Side-chain choices for a nanobody against a Roadblock/LAMTOR2 domain protein

The target is a Roadblock/LAMTOR2 domain-containing protein from a Euryarchaeota archaeon: MLSNIIGDLVDGDSIVAAALINPDGFTIERTSIDLRPNDLMSLFDLTEDADIVSILTTDFTVTRRKFTTGHLVIIQSPKNANIGKARLRLEQSCALIENYL

The starting binder is a 116-residue nanobody (VHH): EVQLVESGGGLVQAGGSLRLSCAASGSTGNFKSTGWYRQAPGKQRVVVASITSGGSTKYSNSVKGRFTISRDNAKNTVYLQMNSLKPEDTAVYYCWLLLWNNILYWGQGTQVTVSS

Co-folded model of the target and the binder:
């Protein structure tokens, strides 16, 4: 497991945790044990046609980015974080992340 | 920002009917789709019904013919008419609203209990 693929996404401000999921559904890297990608997957079923989707609830915000390889990156943001900033940071990192996939 | 408020849940005998409502406030004019999830005790959430901004509807096989989703654009409210209710329909029902920027809003849920 390459622990550095997604670690630089976490900035402690707009992104507090990240996870990388392979095409078979296994988590191959995570920055926090508290981020449980499998618990979130059903929430994303509504948006299967989009590369990037964010879910805002009363308790948390998560954003999923789907890559052409079938890999997923999920980032978690604080409840009141700037979602636009988090999405931009993730998109700015996509080319680098793809090099390891 | 968007807020969703569900109502209409409750206790009903099998064979009965309920109508759920989900009122949306805020910037909803750019929505892609809206609809209802349900979650029964100990089970994963599953989609029940959806309706697009253009009016196209979809239903899970378990509710086709019994449930009808509709939307009142003037009130920004989506409805789920539930007829011929069965005990297996017992769940917390959540509404959701998906915007074209792929931000999904999600309600707090309303309990539906169907007794035999």
């Amino acid at each position: 497991m390459l622990s550095n693929i997604i670690g630089d996404l976490v900035d402690g401000d707009s992104i507090v945790a990240a996870a990388l999921i392979n095409p078979d559904g296994f988590t191959i890297e995570r920055t926090s044990i508290d981020l449980r990608p499998n618990d979130l997957m059903s929430l994303f079923d509504l948006t299967e046609d989009a590369d990037i989707v964010s879910i805002l609830t009363t308790d948390f915000t998560v954003t999923r980015r789907k890559f052409t390889t079938g890999h997923l990156v999920i980032i978690q943001s604080p409840k009141n974080a700037n979602i636009g900033k988090a999405r931009l940071r993730l998109e700015q990192s996509c080319a680098l992340i793809e090099n390891y996939l | 920002e968007v807020q969703l408020v569900e109502s209409g849940g409750g206790l009903v005998q099998a064979g009965g009917s309920l109508r759920l409502s989900c009122a949306a406030s805020g910037s909803t004019g750019n929505f892609k789709s809206t609809g209802w999830y349900r979650q029964a005790p100990g089970k994963q959430r599953v989609v029940v019904a959806s309706i697009t901004s253009g009016g196209s509807t979809k239903y899970s096989n378990s509710v086709k013919g019994r449930f009808t989703i509709s939307r009142d654009n003037a009130k920004n409210t989506v409805y789920l008419q539930m007829n011929s209710l069965k005990p297996e329909d017992t769940a917390v029902y959540y509404c959701w609203l998906l915007l074209w920027n792929n931000i999904l809003y999600w309600g707090q849920g309303t309990q539906v209990t169907v007794s035999s």

Numbering is sequential along each chain and follows no antibody scheme. The site on the target takes in a helix bearing Ser42 and Leu43, a loop from Leu46 to Ala50, a strand from Ile52 to Leu56, and Arg87 on another helix.

At the start, the binder's CDR3 lies along that strand, with Asn102 and Leu104 pairing with it backbone to backbone. The binder's Tyr37, Val47, Trp96 and Leu104 gather around target Leu46, while its Ile103 and Tyr105 rest on target Leu56. All structures and binding effects here are computed rather than measured, so they may be mistaken. Each design is compared with the parent sequence, meaning the best one found up to that point, and every mutation is in the binder.

1. The Trp96→Lys variant's predicted grip on the target is no tighter or looser than before. The tryptophan, in CDR3, lies against target Leu46, whereas lysine only grazes it. Binder Leu104 also leaves Leu46 and meets target Val53, and binder Ile103 picks up target Ile83. These gains may offset the losses, or the big ring may contribute little to begin with. Trp96 stays.

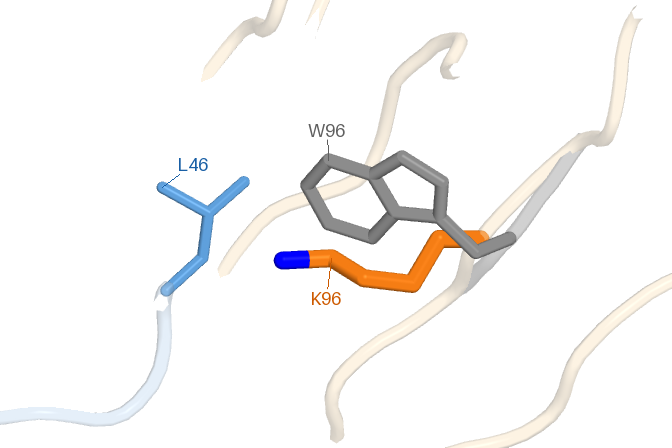
Trp96→Lys beside target Leu46, with the old side chain in gray, the new one in orange and target residues in blue. Here and below, any dashes link polar atoms that lie close in one sampled model; the text goes by what most predictions agree on, which may be fewer bonds.

2. With Ile103→Leu, binding is expected to stay level with the parent sequence. Both isomers let this CDR3 position rest on target Leu56, and leucine also reaches target Arg87. The added contact brings no evident benefit, so either aliphatic shape seems to serve, and Ile103 is kept.

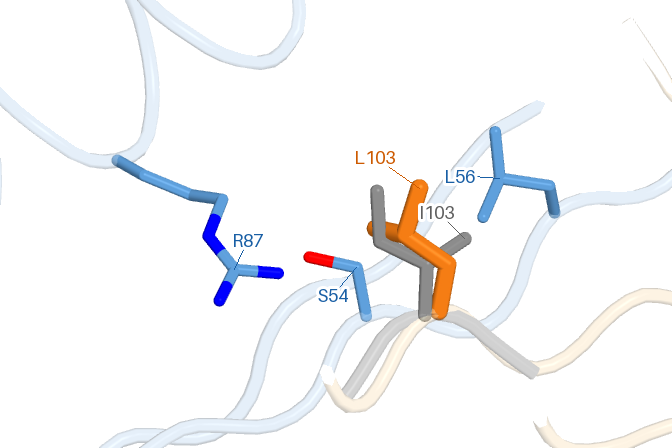
Ile103→Leu with target Ser54, Leu56 and Arg87.

3. Leu104→Asp likely makes the nanobody a looser binder than the parent sequence. This CDR3 leucine touches target Leu46 and Ile55 while its backbone hydrogen-bonds to target Ser54 and Leu56. The aspartate variant cannot be placed reliably, so its contacts are unknown. A plausible cause is the cost of stripping water from a short, charged side chain among hydrophobic neighbors. The mutation is dropped.

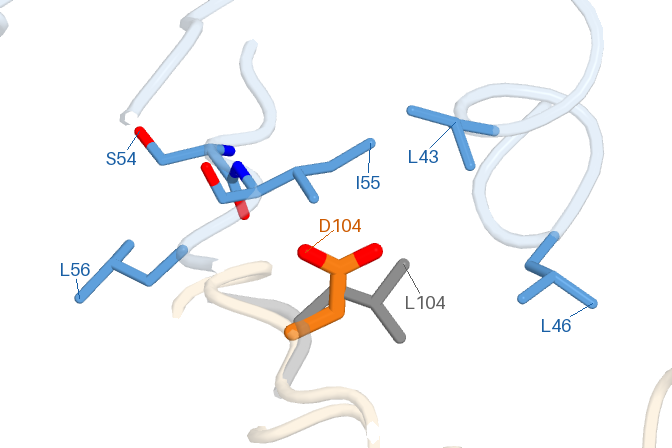
Leu104→Asp laid onto the earlier design's pose, with target Leu43, Leu46, Ser54, Ile55 and Leu56.

4. The Lys32→His variant is predicted to be as good a binder as the parent sequence. Lys32, in CDR1, only brushes target Asp49, and histidine makes no lasting contact with the target. Giving up such a marginal interaction appears to cost nothing in this setting, but nothing is gained either, and the lysine remains.

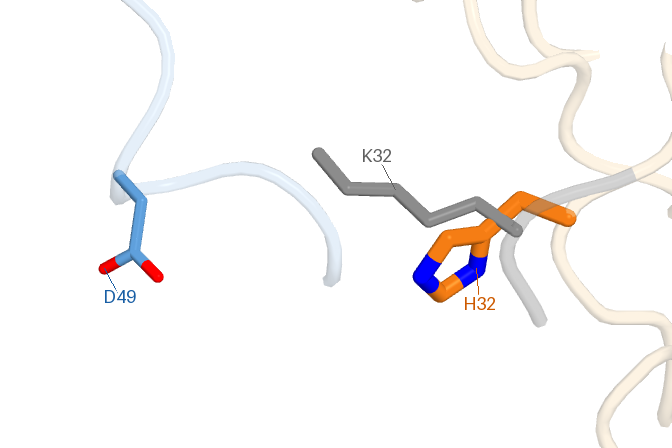
Lys32→His with target Asp49.

5. Per the model, Trp96→Tyr probably does not alter affinity for the target. It puts a smaller aromatic ring where tryptophan meets target Leu46. No dependable pose emerges for the variant, so the contacts cannot explain the tie. The parent sequence is unchanged.

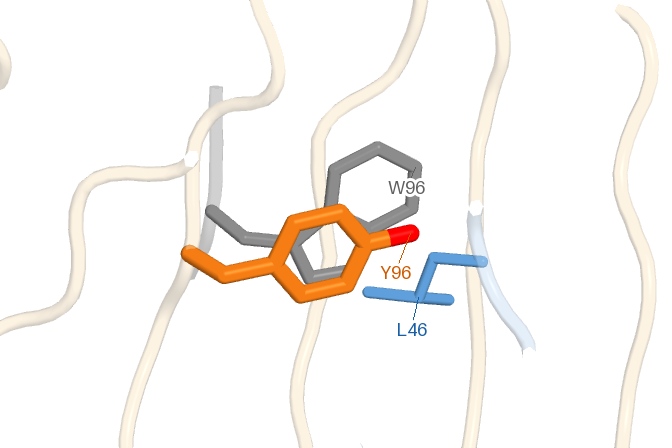
Trp96→Tyr with target Leu46.

6. The Leu104→Val variant's modelled grip on the target is tighter than before. Valine keeps the backbone hydrogen bonds to target Ser54 and Leu56 and the contact with target Ile55, but no longer reaches target Leu46. Added contact therefore does not explain the gain. Beta-branched residues favor an extended backbone, so valine may help CDR3 pair with the target strand, or it may simply fit more easily than leucine. Val104 is carried forward.

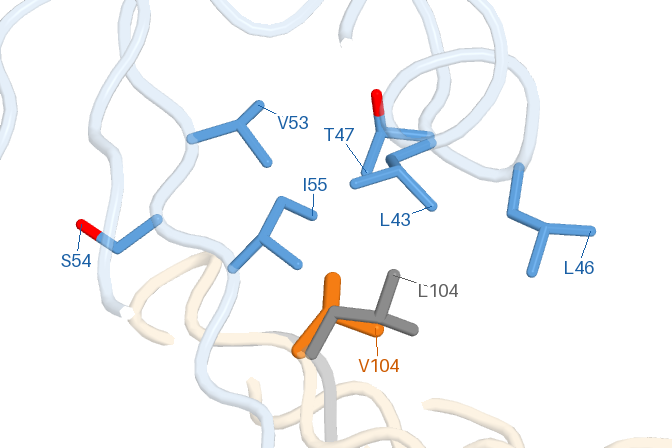
Leu104→Val with target Leu43, Leu46, Thr47, Val53, Ser54 and Ile55.

7. With Asn102→Gly, binding is expected to fall sharply relative to the parent sequence. Asn102 sits against target Val53 and pairs its backbone with target Ser54, while the glycine variant has no trustworthy placement. Glycine could in principle make the same backbone bond, but it offers no side chain to Val53 and adds flexibility, which may unsettle this end of the paired strand. Asn102 stays.

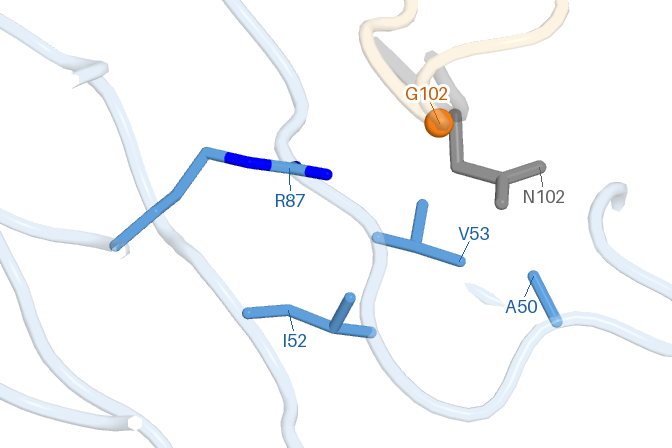
Asn102→Gly with target Ala50, Ile52, Val53 and Arg87.

8. Asn101→Leu likely leaves the nanobody neither tighter nor looser than the parent sequence. This CDR3 position hydrogen-bonds to target Arg87 through its backbone, and leucine does so too, which may be why a polar side chain can be traded for a hydrophobic one. Binder Ile103 loses its contact with target Leu56 at no apparent net cost. The mutation is not adopted.

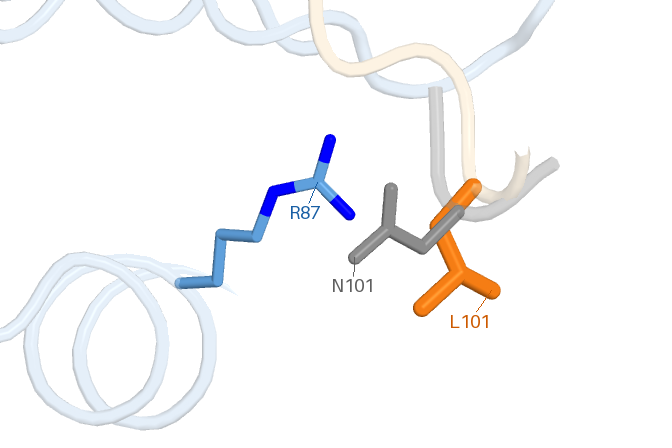
Asn101→Leu with target Arg87.

9. The Ile103→Pro variant is predicted to be a far worse binder than the parent sequence. Isoleucine leans on target Leu56, and no reliable complex is found with proline. The position lies between binder Asn102 and Val104, both paired with the target strand. Proline restricts the backbone and lacks an amide hydrogen, so it probably distorts the stretch that has to lie extended. Ile103 is retained.

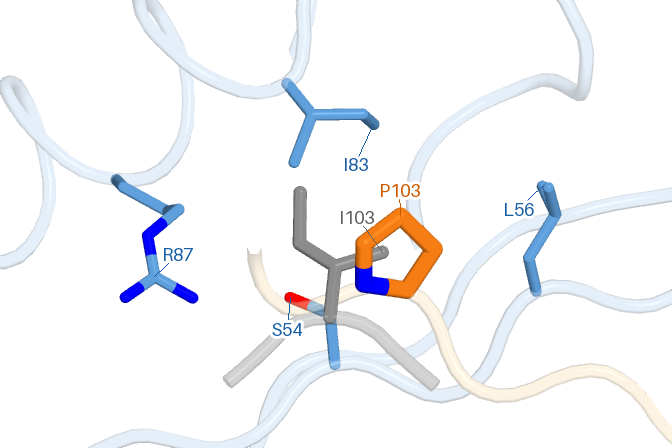
Ile103→Pro with target Ser54, Leu56, Ile83 and Arg87.

10. Per the model, Tyr105→Arg probably lowers affinity a great deal. The CDR3 tyrosine lies against target Leu56, while the arginine variant's position on the target is uncertain. A flexible, positively charged side chain is presumably a poor substitute for a broad ring covering a leucine. The parent sequence keeps Tyr105.

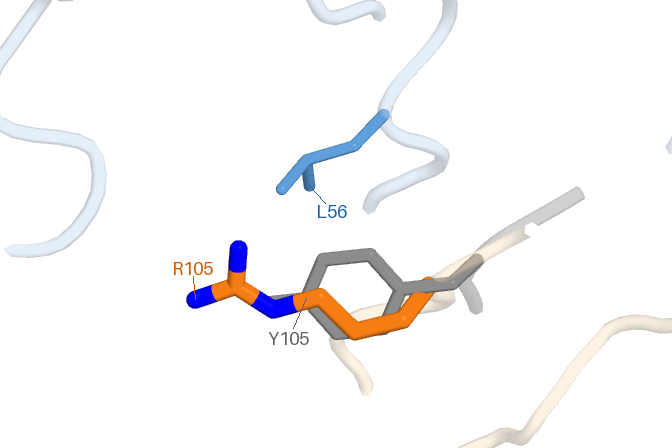
Tyr105→Arg with target Leu56.

11. The Tyr105→Asp variant's computed grip on the target is looser than before. Again there is no credible pose to compare with the tyrosine's contact on target Leu56. Since both charges fare poorly, the likelier problem is the loss of the ring or the presence of any charge here, whatever its sign. This mutation is also set aside.

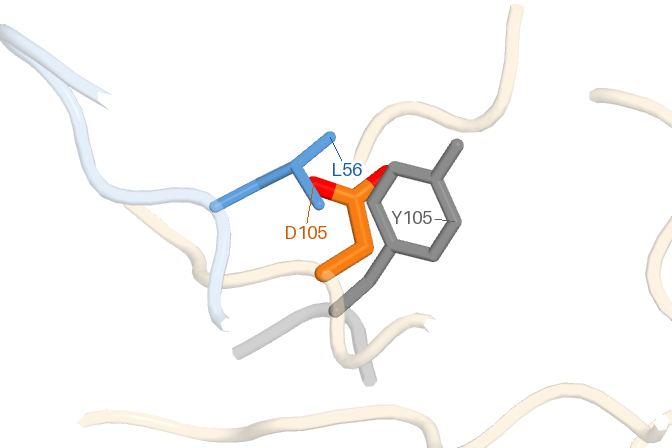
Tyr105→Asp with target Leu56.

12. With Leu98→Tyr, binding is expected to increase relative to the parent sequence. Leucine at this CDR3 position touches target Thr47. Tyrosine keeps that contact and adds a hydrogen bond to target Asp49. Binder Lys32 now forms a salt bridge with the same aspartate, and binder Asn102 gains a backbone hydrogen bond to target Arg87. A ring tipped with a hydroxyl seems well suited to a loop offering both a packing surface and a carboxylate. Tyr98 joins the parent sequence.

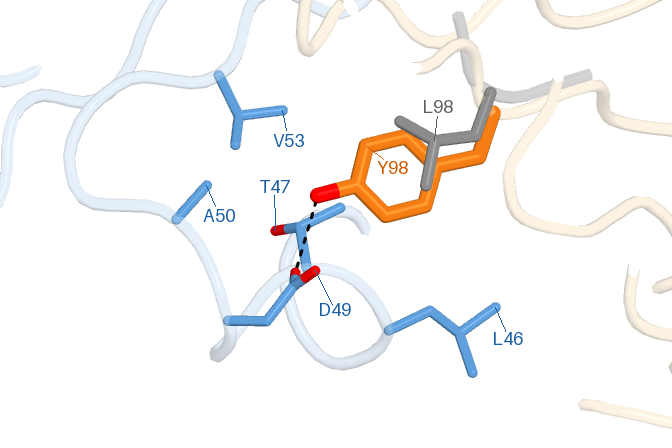
Leu98→Tyr with target Leu46, Thr47, Asp49, Ala50 and Val53.

13. Trp96→Leu likely makes the nanobody a tighter binder than the parent sequence. Leucine still meets target Leu46, which now also touches Ser50 in the binder's CDR2, and binder framework residue Arg45 gains a backbone hydrogen bond to target Ser42. A compact aliphatic side chain may let the surfaces settle closer. Lysine and tyrosine, tried on an earlier parent, brought no gain, so just being smaller than tryptophan may not suffice. Leu96 is carried forward.

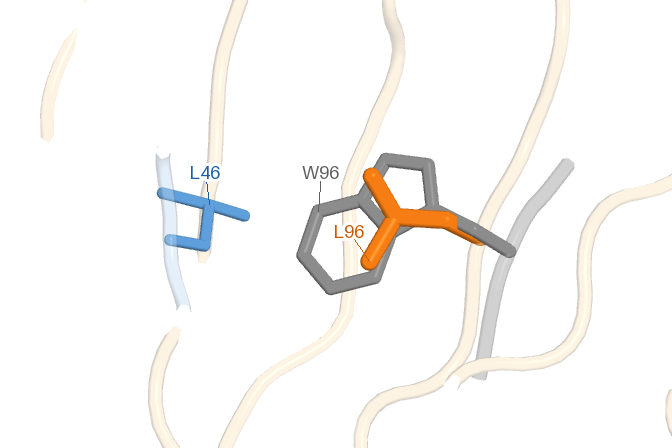
Trp96→Leu with target Leu46.

14. The Leu96→Ile variant is predicted to be a far better binder than the parent sequence. Both isomers touch target Leu46, and the visible difference lies at binder framework residue Tyr37. It regains a hydrogen bond to the backbone of target Ser42 that the starting design had, bonds to the backbone of target Leu43, and nestles against that leucine. Moving the side-chain branch nearer the backbone plausibly seats the framework better on the target helix. Ile96 is adopted.

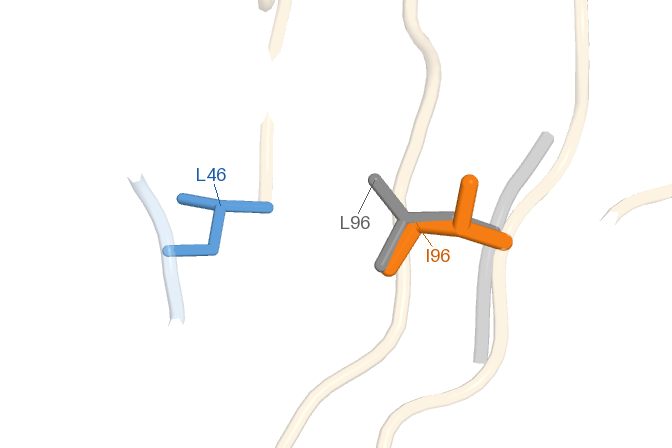
Leu96→Ile with target Leu46.

15. Per the model, Asn101→Gly probably lowers affinity by a wide margin. The backbone hydrogen bond to target Arg87 survives, and the losses appear elsewhere. Binder Lys32 loses its salt bridge to target Asp49, and binder Tyr37 its hydrogen bonds to target Ser42 and Leu43. As leucine is tolerated here in an earlier parent, the likely trouble is glycine's flexibility, which could alter how the whole nanobody sits. Asn101 stays.

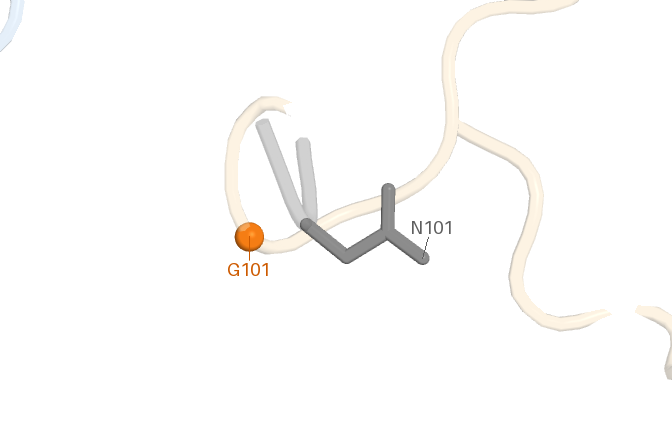
Asn101→Gly, with no target residue near enough to be drawn.

16. The Val104→Gln variant's predicted grip on the target is about the same as before. Glutamine preserves the backbone pairing with target Ser54 and Leu56 but gives up the contact with target Ile55. This suggests that the pairing matters more than a hydrophobic side chain. Unlike aspartate, glutamine is neutral and reasonably comfortable in a strand, which could explain their different outcomes. Val104 remains.

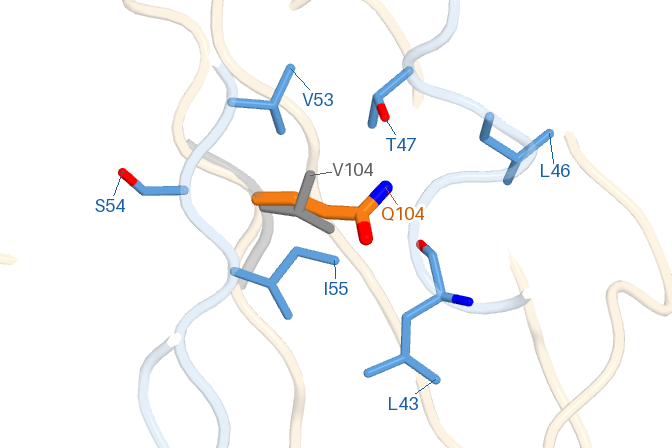
Val104→Gln with target Leu43, Leu46, Thr47, Val53, Ser54 and Ile55.

17. With Tyr98→Phe, binding is expected to drop steeply relative to the parent sequence. Phenylalanine still touches target Thr47, but it neither contacts nor hydrogen-bonds to target Asp49, and binder Lys32's salt bridge to that residue disappears. Only the hydroxyl has been removed, which argues that it both binds the aspartate and helps position it for the lysine. Tyr98 is kept.

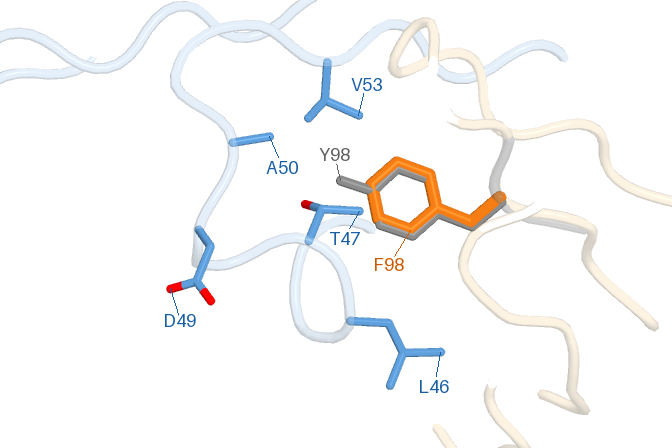
Tyr98→Phe with target Leu46, Thr47, Asp49, Ala50 and Val53.

The best overall is design 14, which carries Trp96→Ile/Leu98→Tyr/Leu104→Val. It is predicted to bind far better than the starting nanobody, and its interface is modelled with confidence.

Its sequence is: EVQLVESGGGLVQAGGSLRLSCAASGSTGNFKSTGWYRQAPGKQRVVVASITSGGSTKYSNSVKGRFTISRDNAKNTVYLQMNSLKPEDTAVYYCILYLWNNIVYWGQGTQVTVSS

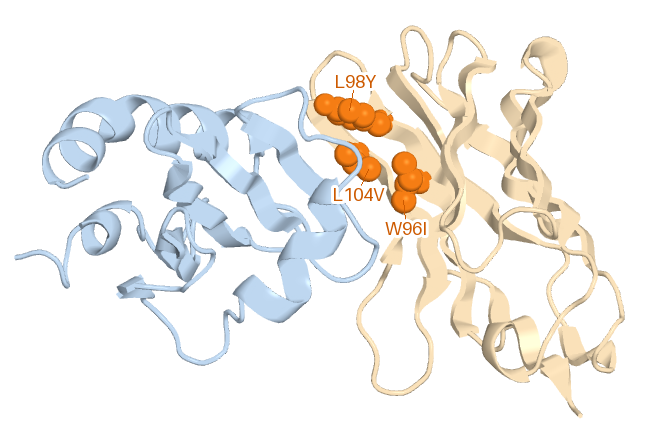
The whole final complex, with the target in pale blue, the binder in pale orange and the side chains that differ from the start as orange spheres.

Taken together, the predictions favor a CDR3 that lies as a strand along target Ser54 to Leu56, paired through the backbones of binder Asn102, Val104 and the adjoining framework Trp106. Within that stretch of the binder, position 104 does best with valine or glutamine, 103 accepts isoleucine or leucine, and 105 prefers tyrosine to either charged replacement. Binder position 101 reaches target Arg87 through its backbone and tolerates leucine as well as asparagine.

On the target loop, the predictions favor a compact aliphatic residue, especially isoleucine, at binder position 96 against target Leu46. That choice goes with close contact between binder Tyr37 and the target helix, although the framework positions themselves are untested. Target Asp49 is best met by the hydroxyl of binder Tyr98, with binder Lys32 alongside. The binder changes that the predictions argue against are glycine at 101 or 102, proline at 103, aspartate at 104, arginine or aspartate at 105, and removal of the hydroxyl at 98.